# A nanobody against 7,8-dihydroneopterin aldolase

The target was 7,8-dihydroneopterin aldolase from Lactobacillales.

Target sequence: MGKIKLNNMQFHTYNGVLVEEKKIGQRIQIDVEIQYPIETQVHDDDLTTTISYADVYDDVANFVNEFNFNLIESVANGLLQLLLAKYPMAEAMTVRIRKVGVPIAGIFDNMEIEVSGVNQHDTK

Starting nanobody, numbered sequentially along the chain: QVQLQESGGGLVQPGGSLRLSCAASGTTSNIDVAGWYRQAPGKERELVASIFGGDLIMYAESVEGRFTISRDNVKNTLYLQMNSLKPEDTAMYYCRDFLDESWGQGTQVTVSS

Folding the sequences together gives this model.
Amino acid sequence: MGKIKLNNMQFHTYNGVLVEEKKIGQRIQIDVEIQYPIETQVHDDDLTTTISYADVYDDVANFVNEFNFNLIESVANGLLQLLLAKYPMAEAMTVRIRKVGVPIAGIFDNMEIEVSGVNQHDTK
Amino acid sequence: QVQLQESGGGLVQPGGSLRLSCAASGTTSNIDVAGWYRQAPGKERELVASIFGGDLIMYAESVEGRFTISRDNVKNTLYLQMNSLKPEDTAMYYCRDFLDESWGQGTQVTVSS
């Protein structure tokens, strides 16, 4: 079982519950991890036997630009559901989203949320 | 290729209700990740309601509490129940399957006193 990873895709968004987050916006970072049986499914050096990470990137970018959820948890859940539905050949996916420069008292690099899901395959 | 057909629009008085339907055909997929948009004259098309996987539903702030998105997987149909309609809800309403960049032709909703 292999994995296809898109690491640290960066976007500027206006998500959040705070007035400042909604007006000024913020940078978020997104990881997508796709569980796909590369070892057994990719053959003949053929792009059609894999999942296109370029297509996945475009899907993430379009999602972030079109859907302005209040909570990044909702962004993560919505993106996860979109990707699982669009790529049914993937066995599972993980979406991680990080906020950079969180406006709370404290010193840390960022906050991160992670959601995961599986595609159910009827193998009978 | 998904084919989408909206219906249920019409003329209604302020405070009234309408239920929009969006029938999907041309594929065996359910409408799992989909939404409703509207476009008022002279304005850009805006997202009104969306559903992701049946559990995550999002509404535009202007319609929250008044509109309800739902779906019927048996009929492969997406619905928008619109209650407490206001003149500012007047627009052409479109459904969209987010997996396929297809749009329906739209159904007109007019709310006038």

All structures and binding outcomes described here were computed, and none was measured.

## CDR1 and CDR3 along the target helix

In step 1, the nanobody carrying V33F was predicted to associate more favorably than the starting design. The CDR1 valine had touched only the target's L82, whereas phenylalanine also reached Q81 and A85 on the same helix. In CDR2, F52 lost the target's G78 and L56 lost its N77, but the broader coverage of the helix apparently outweighed this. The mutant became the incumbent, the design to beat.

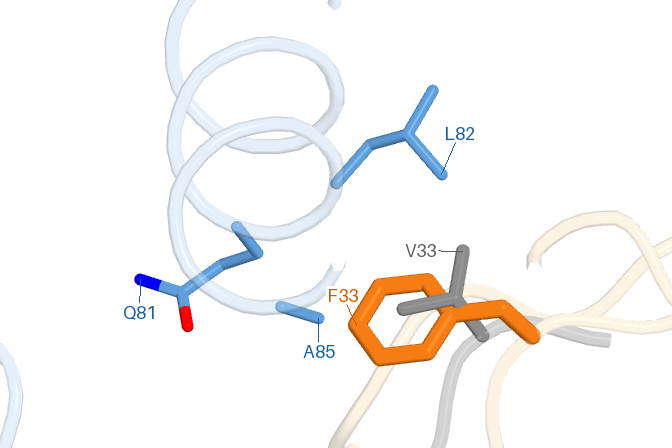
V33F beside the target's Q81, L82 and A85, with the old side chain gray, the new one orange and target residues blue, as in all close-ups. Dashes in these pictures mark polar contacts in a single prediction; the description keeps to bonds found in a majority of the models.

Step 2 was F98L, and predicted binding was about the same. In this CDR3 position leucine rested against the target's F67 just as phenylalanine had, suggesting that the contact did not require a ring. The binder's E101 also came near the like-charged D59 of the target. The incumbent stayed.

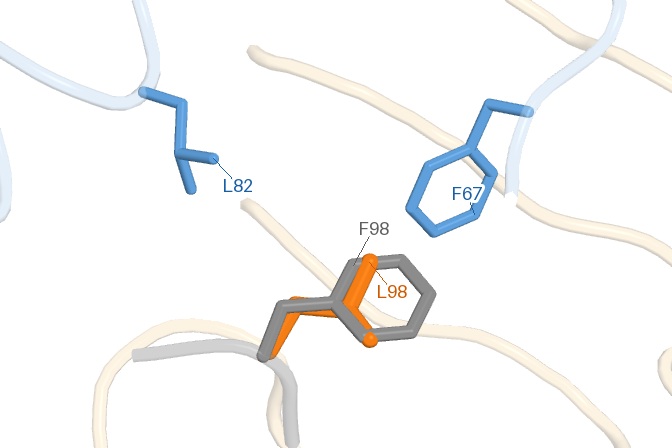
F98L with the target's F67 and L82.

Step 3, L99V, was a probable improvement in the model. Valine kept the leucine's contacts with the target's A85 and K86, and the binder's backbone now accepted hydrogen bonds from K86 at both V99 and F98. The shorter side chain may have let CDR3 settle closer to the lysine. This became the incumbent, carrying V33F+L99V.

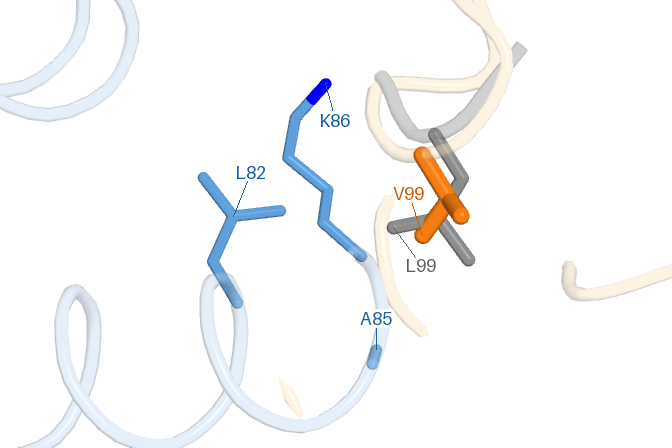
L99V with the target's L82, A85 and K86.

## CDR2 and the target's phenylalanines

With F52A in step 4, the modelled association was strongly disfavored relative to the incumbent. The binder's F52 had lain against the target's F63, F67 and F69, a hydrophobic cluster where a helix runs into a loop. Alanine made no lasting contact, and the framework residue L47 also lost the target's F67. A methyl group was presumably too small to cover the cluster, and the mutation was dropped.

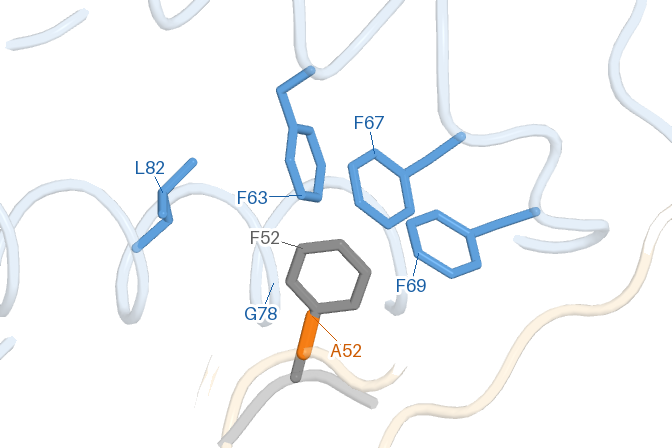
F52A with the target's F63, F67, F69, G78 and L82.

After T28P+F52L in step 5, predicted binding was essentially unchanged. Neither threonine nor proline at CDR1 position 28 held a contact with the target. Leucine at 52 reached the same phenylalanines as the original ring, apparently supplying the bulk that alanine lacked. Neither mutation was kept.

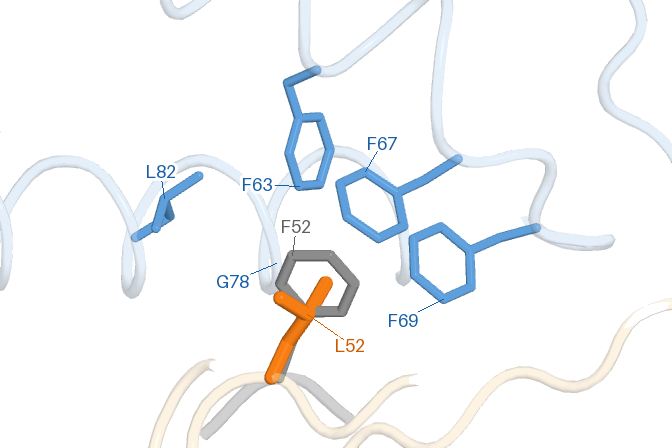
F52L with the target's F63, F67, F69, G78 and L82.

Step 6, F52L+M58Y, came out of the prediction as a probable wash. Leucine again covered the cluster, while tyrosine took over the CDR2 methionine's place along the target's F67, N68 and F69. Both side chains can lie flat against such a loop, and the exchange brought no new partners. The incumbent stood.

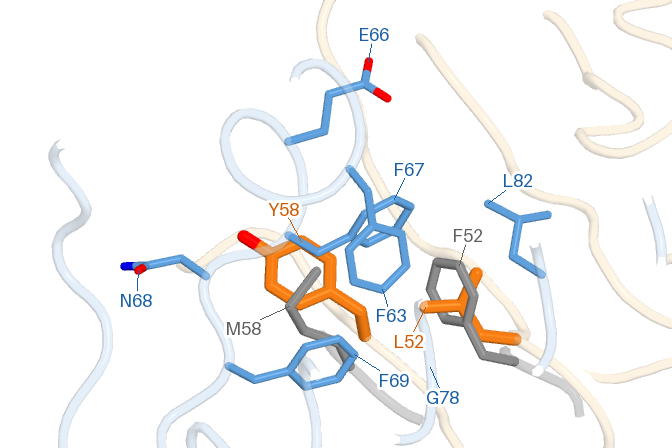
F52L+M58Y with the target's F63, E66, F67, N68, F69, G78 and L82.

Step 7 tested F52L alone, and the computed association was on par with the incumbent. Contacts with the target's F63, F67 and F69 survived, and the binder's E101 again approached the target's D59. With no second mutation to mask its effect, leucine looked like an adequate substitute, but it offered no gain and was not adopted.

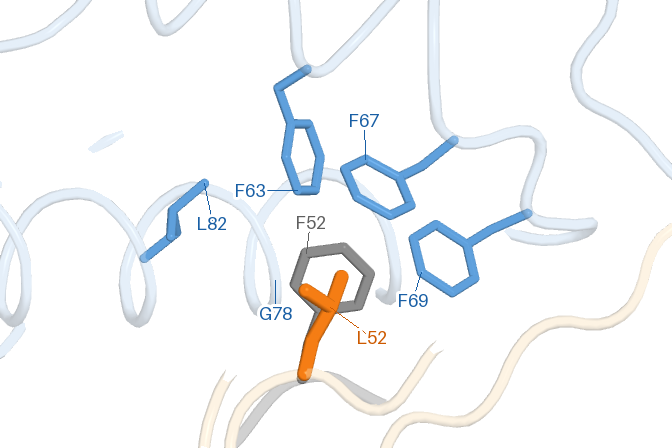
F52L alone with the target's F63, F67, F69, G78 and L82.

Predicted binding after F52D, in step 8, was much weaker. Aspartate left the phenylalanine cluster and only grazed the target's Q81. The binder's F33 shifted from the target's Q81 and A85 onto F63 and F67, and the backbone bond from F98 to the target's K86 disappeared. Aspartate resembles leucine in shape, so the likely problem was the cost of burying a charge against nonpolar rings. F52 was retained.

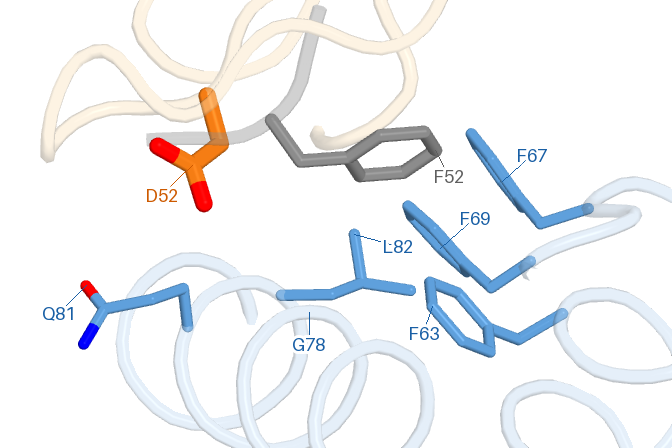
F52D with the target's F63, F67, F69, G78, Q81 and L82.

## The CDR1 loop and the CDR3 contact with K86

Step 9, S29N, was a probable wash by prediction. Neither serine nor asparagine at this CDR1 position engaged the target consistently, so exchanging one small polar residue for another had little to act on. The incumbent was unchanged.

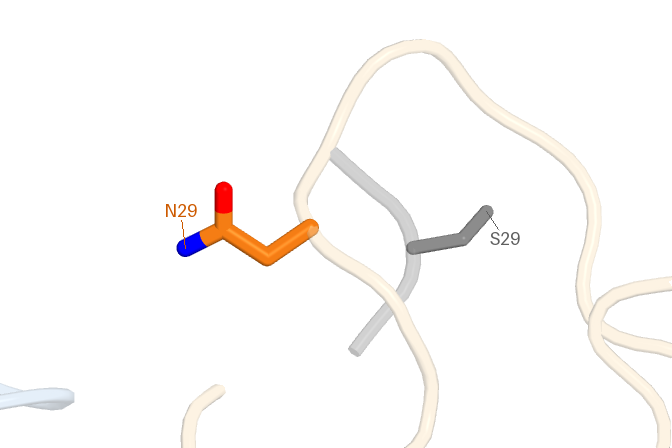
S29N, with no target residue near enough to be drawn.

For F98Y+V99A in step 10, the predicted association was disfavored relative to the incumbent. Tyrosine still met the target's F67, but alanine only brushed L82, A85 and K86, and both positions lost their backbone hydrogen bonds to the lysine. Too little bulk at 99 could have loosened CDR3, although the added hydroxyl at 98 could also have contributed. The pair was discarded.

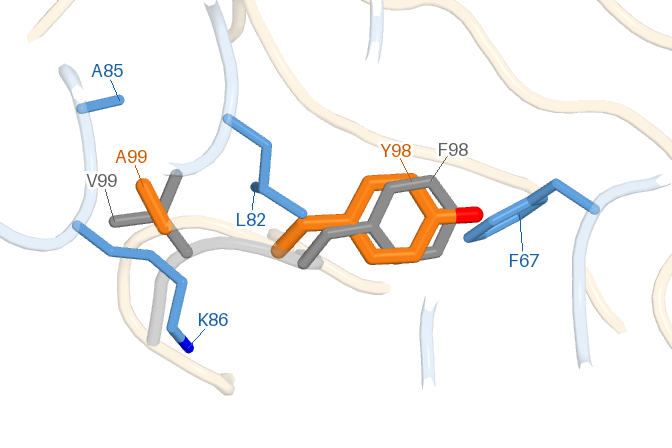
F98Y+V99A with the target's F67, L82, A85 and K86.

In step 11, modelled binding after N30G was about the same. This CDR1 residue had no persistent contact with the target before or after, and removing its side chain had no evident cost. The mutation was not carried forward.

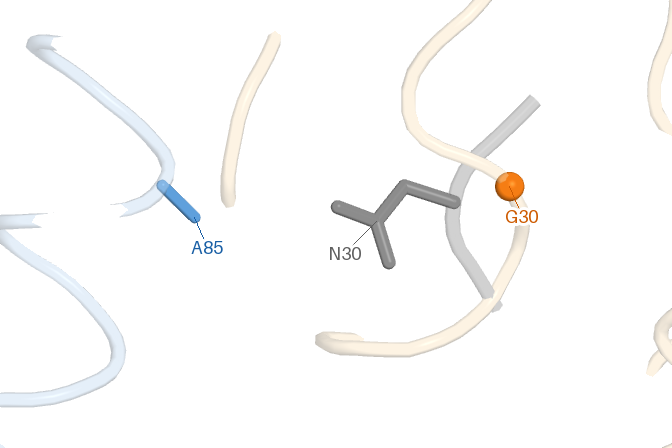
N30G with the target's A85.

## CDR2 along the F67–F69 loop

Step 12, L56H+M58V, was computed to be a probable impairment. The binder's L56 had sat against the target's F69 and S74, whereas histidine touched N77 instead. Valine at 58 kept the target's F69 but no longer reached F67 or N68. Both mutations reduced coverage of the loop, which plausibly explained the loss, though their shares could not be separated. The incumbent remained.

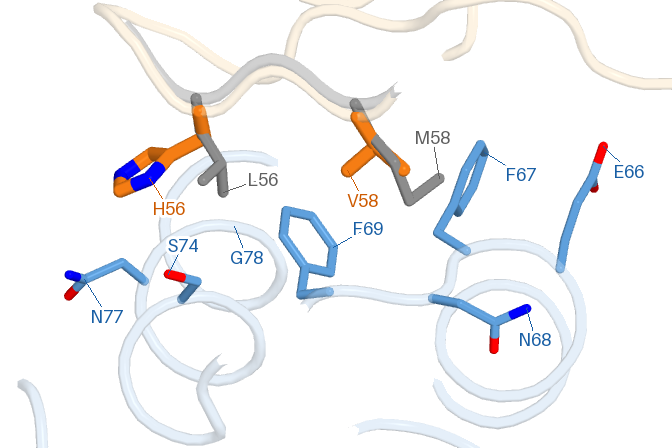
L56H+M58V with the target's E66, F67, N68, F69, S74, N77 and G78.

With F33N+M58Y in step 13, the predicted association was level with the incumbent. Asparagine kept only the target's L82, while tyrosine preserved the methionine's loop contacts. The binder's F52 and L56 regained the target's G78 and N77, respectively, and F98 lost its backbone bond to K86. The recovered contacts or the tyrosine may have offset the missing ring at 33, so that ring did not appear indispensable. Neither mutation was kept.

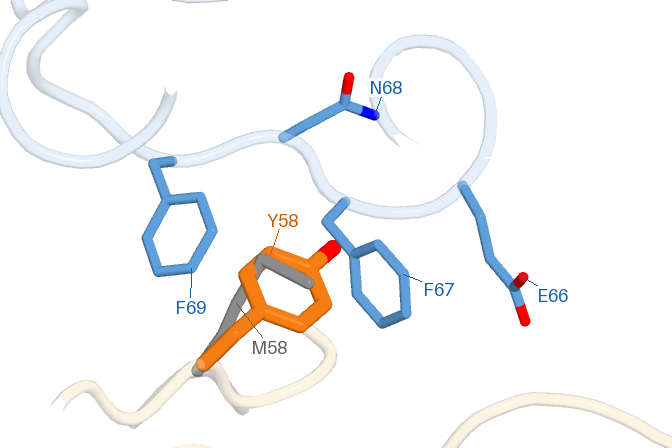
M58Y with the target's E66, F67, N68 and F69.

After M58Y+F98L in step 14, binding was predicted to be stronger. Tyrosine lay along the target's F67, N68 and F69 and now also hydrogen-bonded to the N68 backbone. Leucine at 98 only skimmed the target's F67, L82 and K86, without the earlier backbone bond. The binder's R96 lost its salt bridge to the target's E66, and E101 moved near D59.

The new hydrogen bond was an attractive explanation, but M58Y was never tested alone, and each mutation had earlier appeared in designs that merely tied. The gain therefore belonged to the pair, which joined V33F+L99V in the new incumbent.

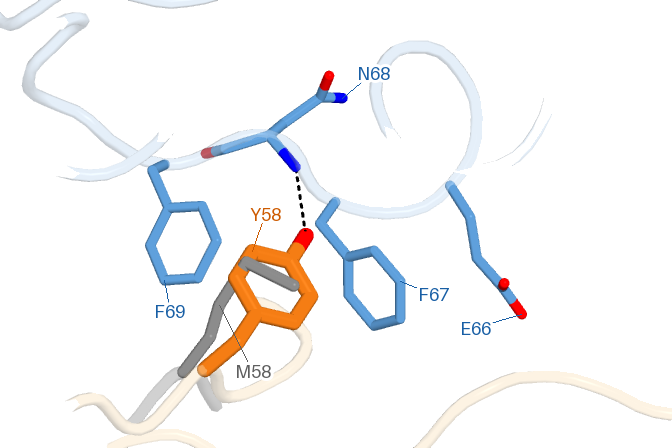
M58Y with the target's E66, F67, N68 and F69.

## Across the three CDRs

Step 15, F33V+V99W, was a probable impairment in the model, and a large one. Valine at 33 still touched the target's Q81, L82 and A85, and the binder's F52 and L56 recovered G78 and N77 on the target. Tryptophan stayed against the target's A85 and K86 but lost the backbone hydrogen bond. Its bulk may have held CDR3 away from the lysine, but the pair also reversed the favorable mutation of step 1, so tryptophan could not take all the blame. Both were rejected.

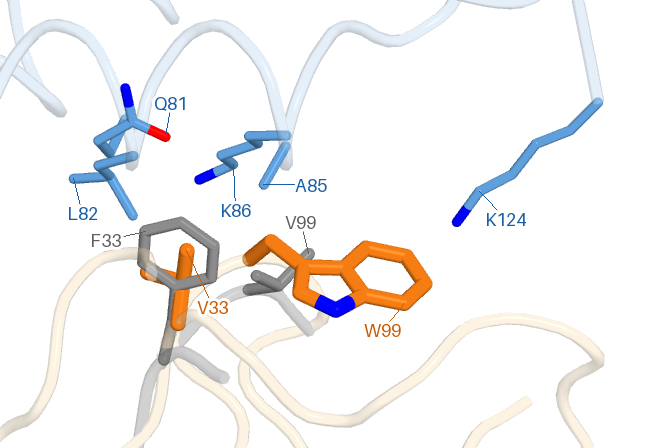
F33V+V99W with the target's Q81, L82, A85, K86 and K124.

Step 16 returned to S29N, and the computed association matched that of the new incumbent. As before, neither side chain made a stable contact with the target, and serine stayed.

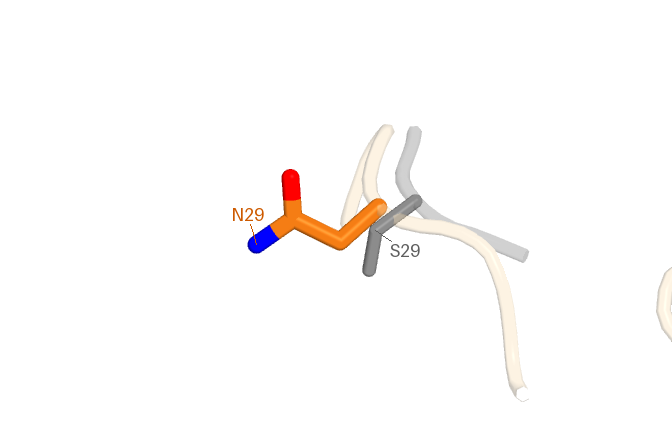
S29N, with no target residue within drawing distance.

In step 17, predicted binding after F52L was about the same. Leucine once more covered the target's F63, F67 and F69. The binder's V99 lost its backbone bond to the target's K86 without an evident penalty, a caution against attributing too much to that bond alone. The incumbent held.

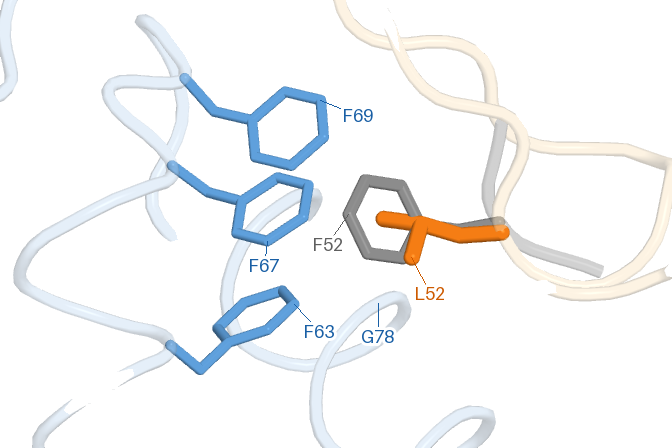
F52L with the target's F63, F67, F69 and G78.

Step 18, Y58I+V99D, was modelled as a probable severe impairment. Isoleucine kept the target's F67 and F69 but lost N68, including the hydrogen bond. Aspartate retained contact with the target's A85 and the backbone bond to K86, yet no longer packed against the lysine and formed no salt bridge with it.

The binder's R96 regained its salt bridge to the target's E66, and L98 regained firm contact with F67 and a backbone bond to K86, none of which rescued the design. Poorer loop coverage and a charge in a nonpolar contact were both plausible causes. The pair was dropped.

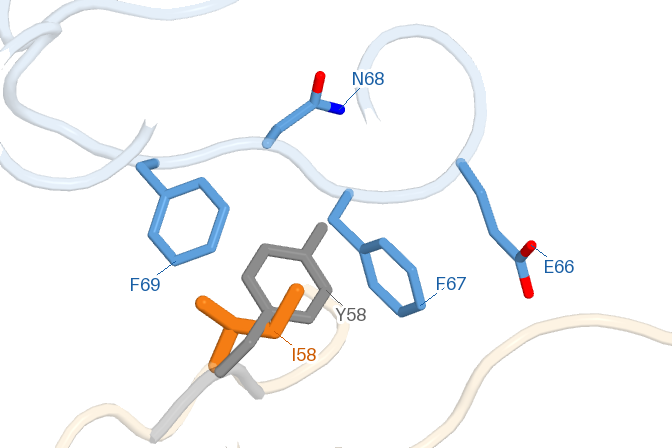
Y58I with the target's E66, F67, N68 and F69.

## The interface as a whole

The best design was the incumbent from step 14, carrying V33F+M58Y+F98L+L99V. It was predicted to bind far better than the start, and its interface was modelled with confidence.

Final nanobody: QVQLQESGGGLVQPGGSLRLSCAASGTTSNIDFAGWYRQAPGKERELVASIFGGDLIYYAESVEGRFTISRDNVKNTLYLQMNSLKPEDTAMYYCRDLVDESWGQGTQVTVSS

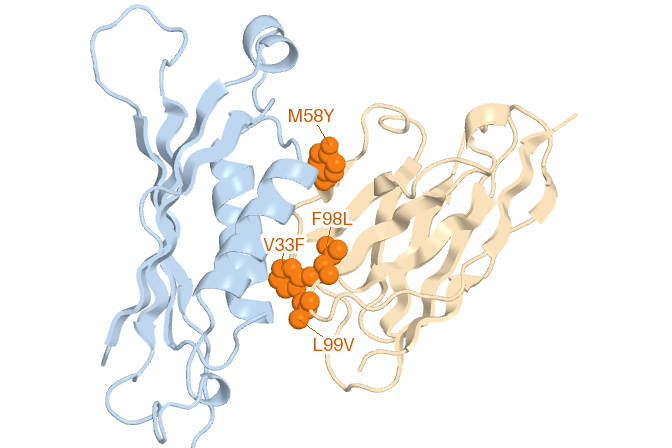
The final complex, with the target pale blue, the binder pale orange and the side chains that differ from the start as orange spheres.

The predictions favored covering the target's F63, F67 and F69 with a substantial hydrophobic residue at binder position 52, where phenylalanine and leucine served about equally. Along the adjoining loop they favored leucine at 56 and a long side chain at 58, either methionine or a tyrosine able to reach the target's N68 backbone. Framework Y37 and L47, never mutated, supported this patch at the target's E66 and F67.

On the target's Q81–K86 helix, the predictions favored phenylalanine over valine at binder position 33 and valine over leucine at 99. Position 98 accepted phenylalanine or leucine, and the mutations tried at 28–30 made little difference. Charge pairing seemed secondary: the final design lacked the R96 bridge to the target's E66, and its E101 paired with the target's K86 while sitting near the like-charged D59.

The clearest things to avoid, by these predictions, were a tiny or acidic residue at binder position 52. Alanine, tryptophan or aspartate at 99, valine or isoleucine at 58, and histidine at 56 also appeared only in disfavored designs, though always alongside a second mutation.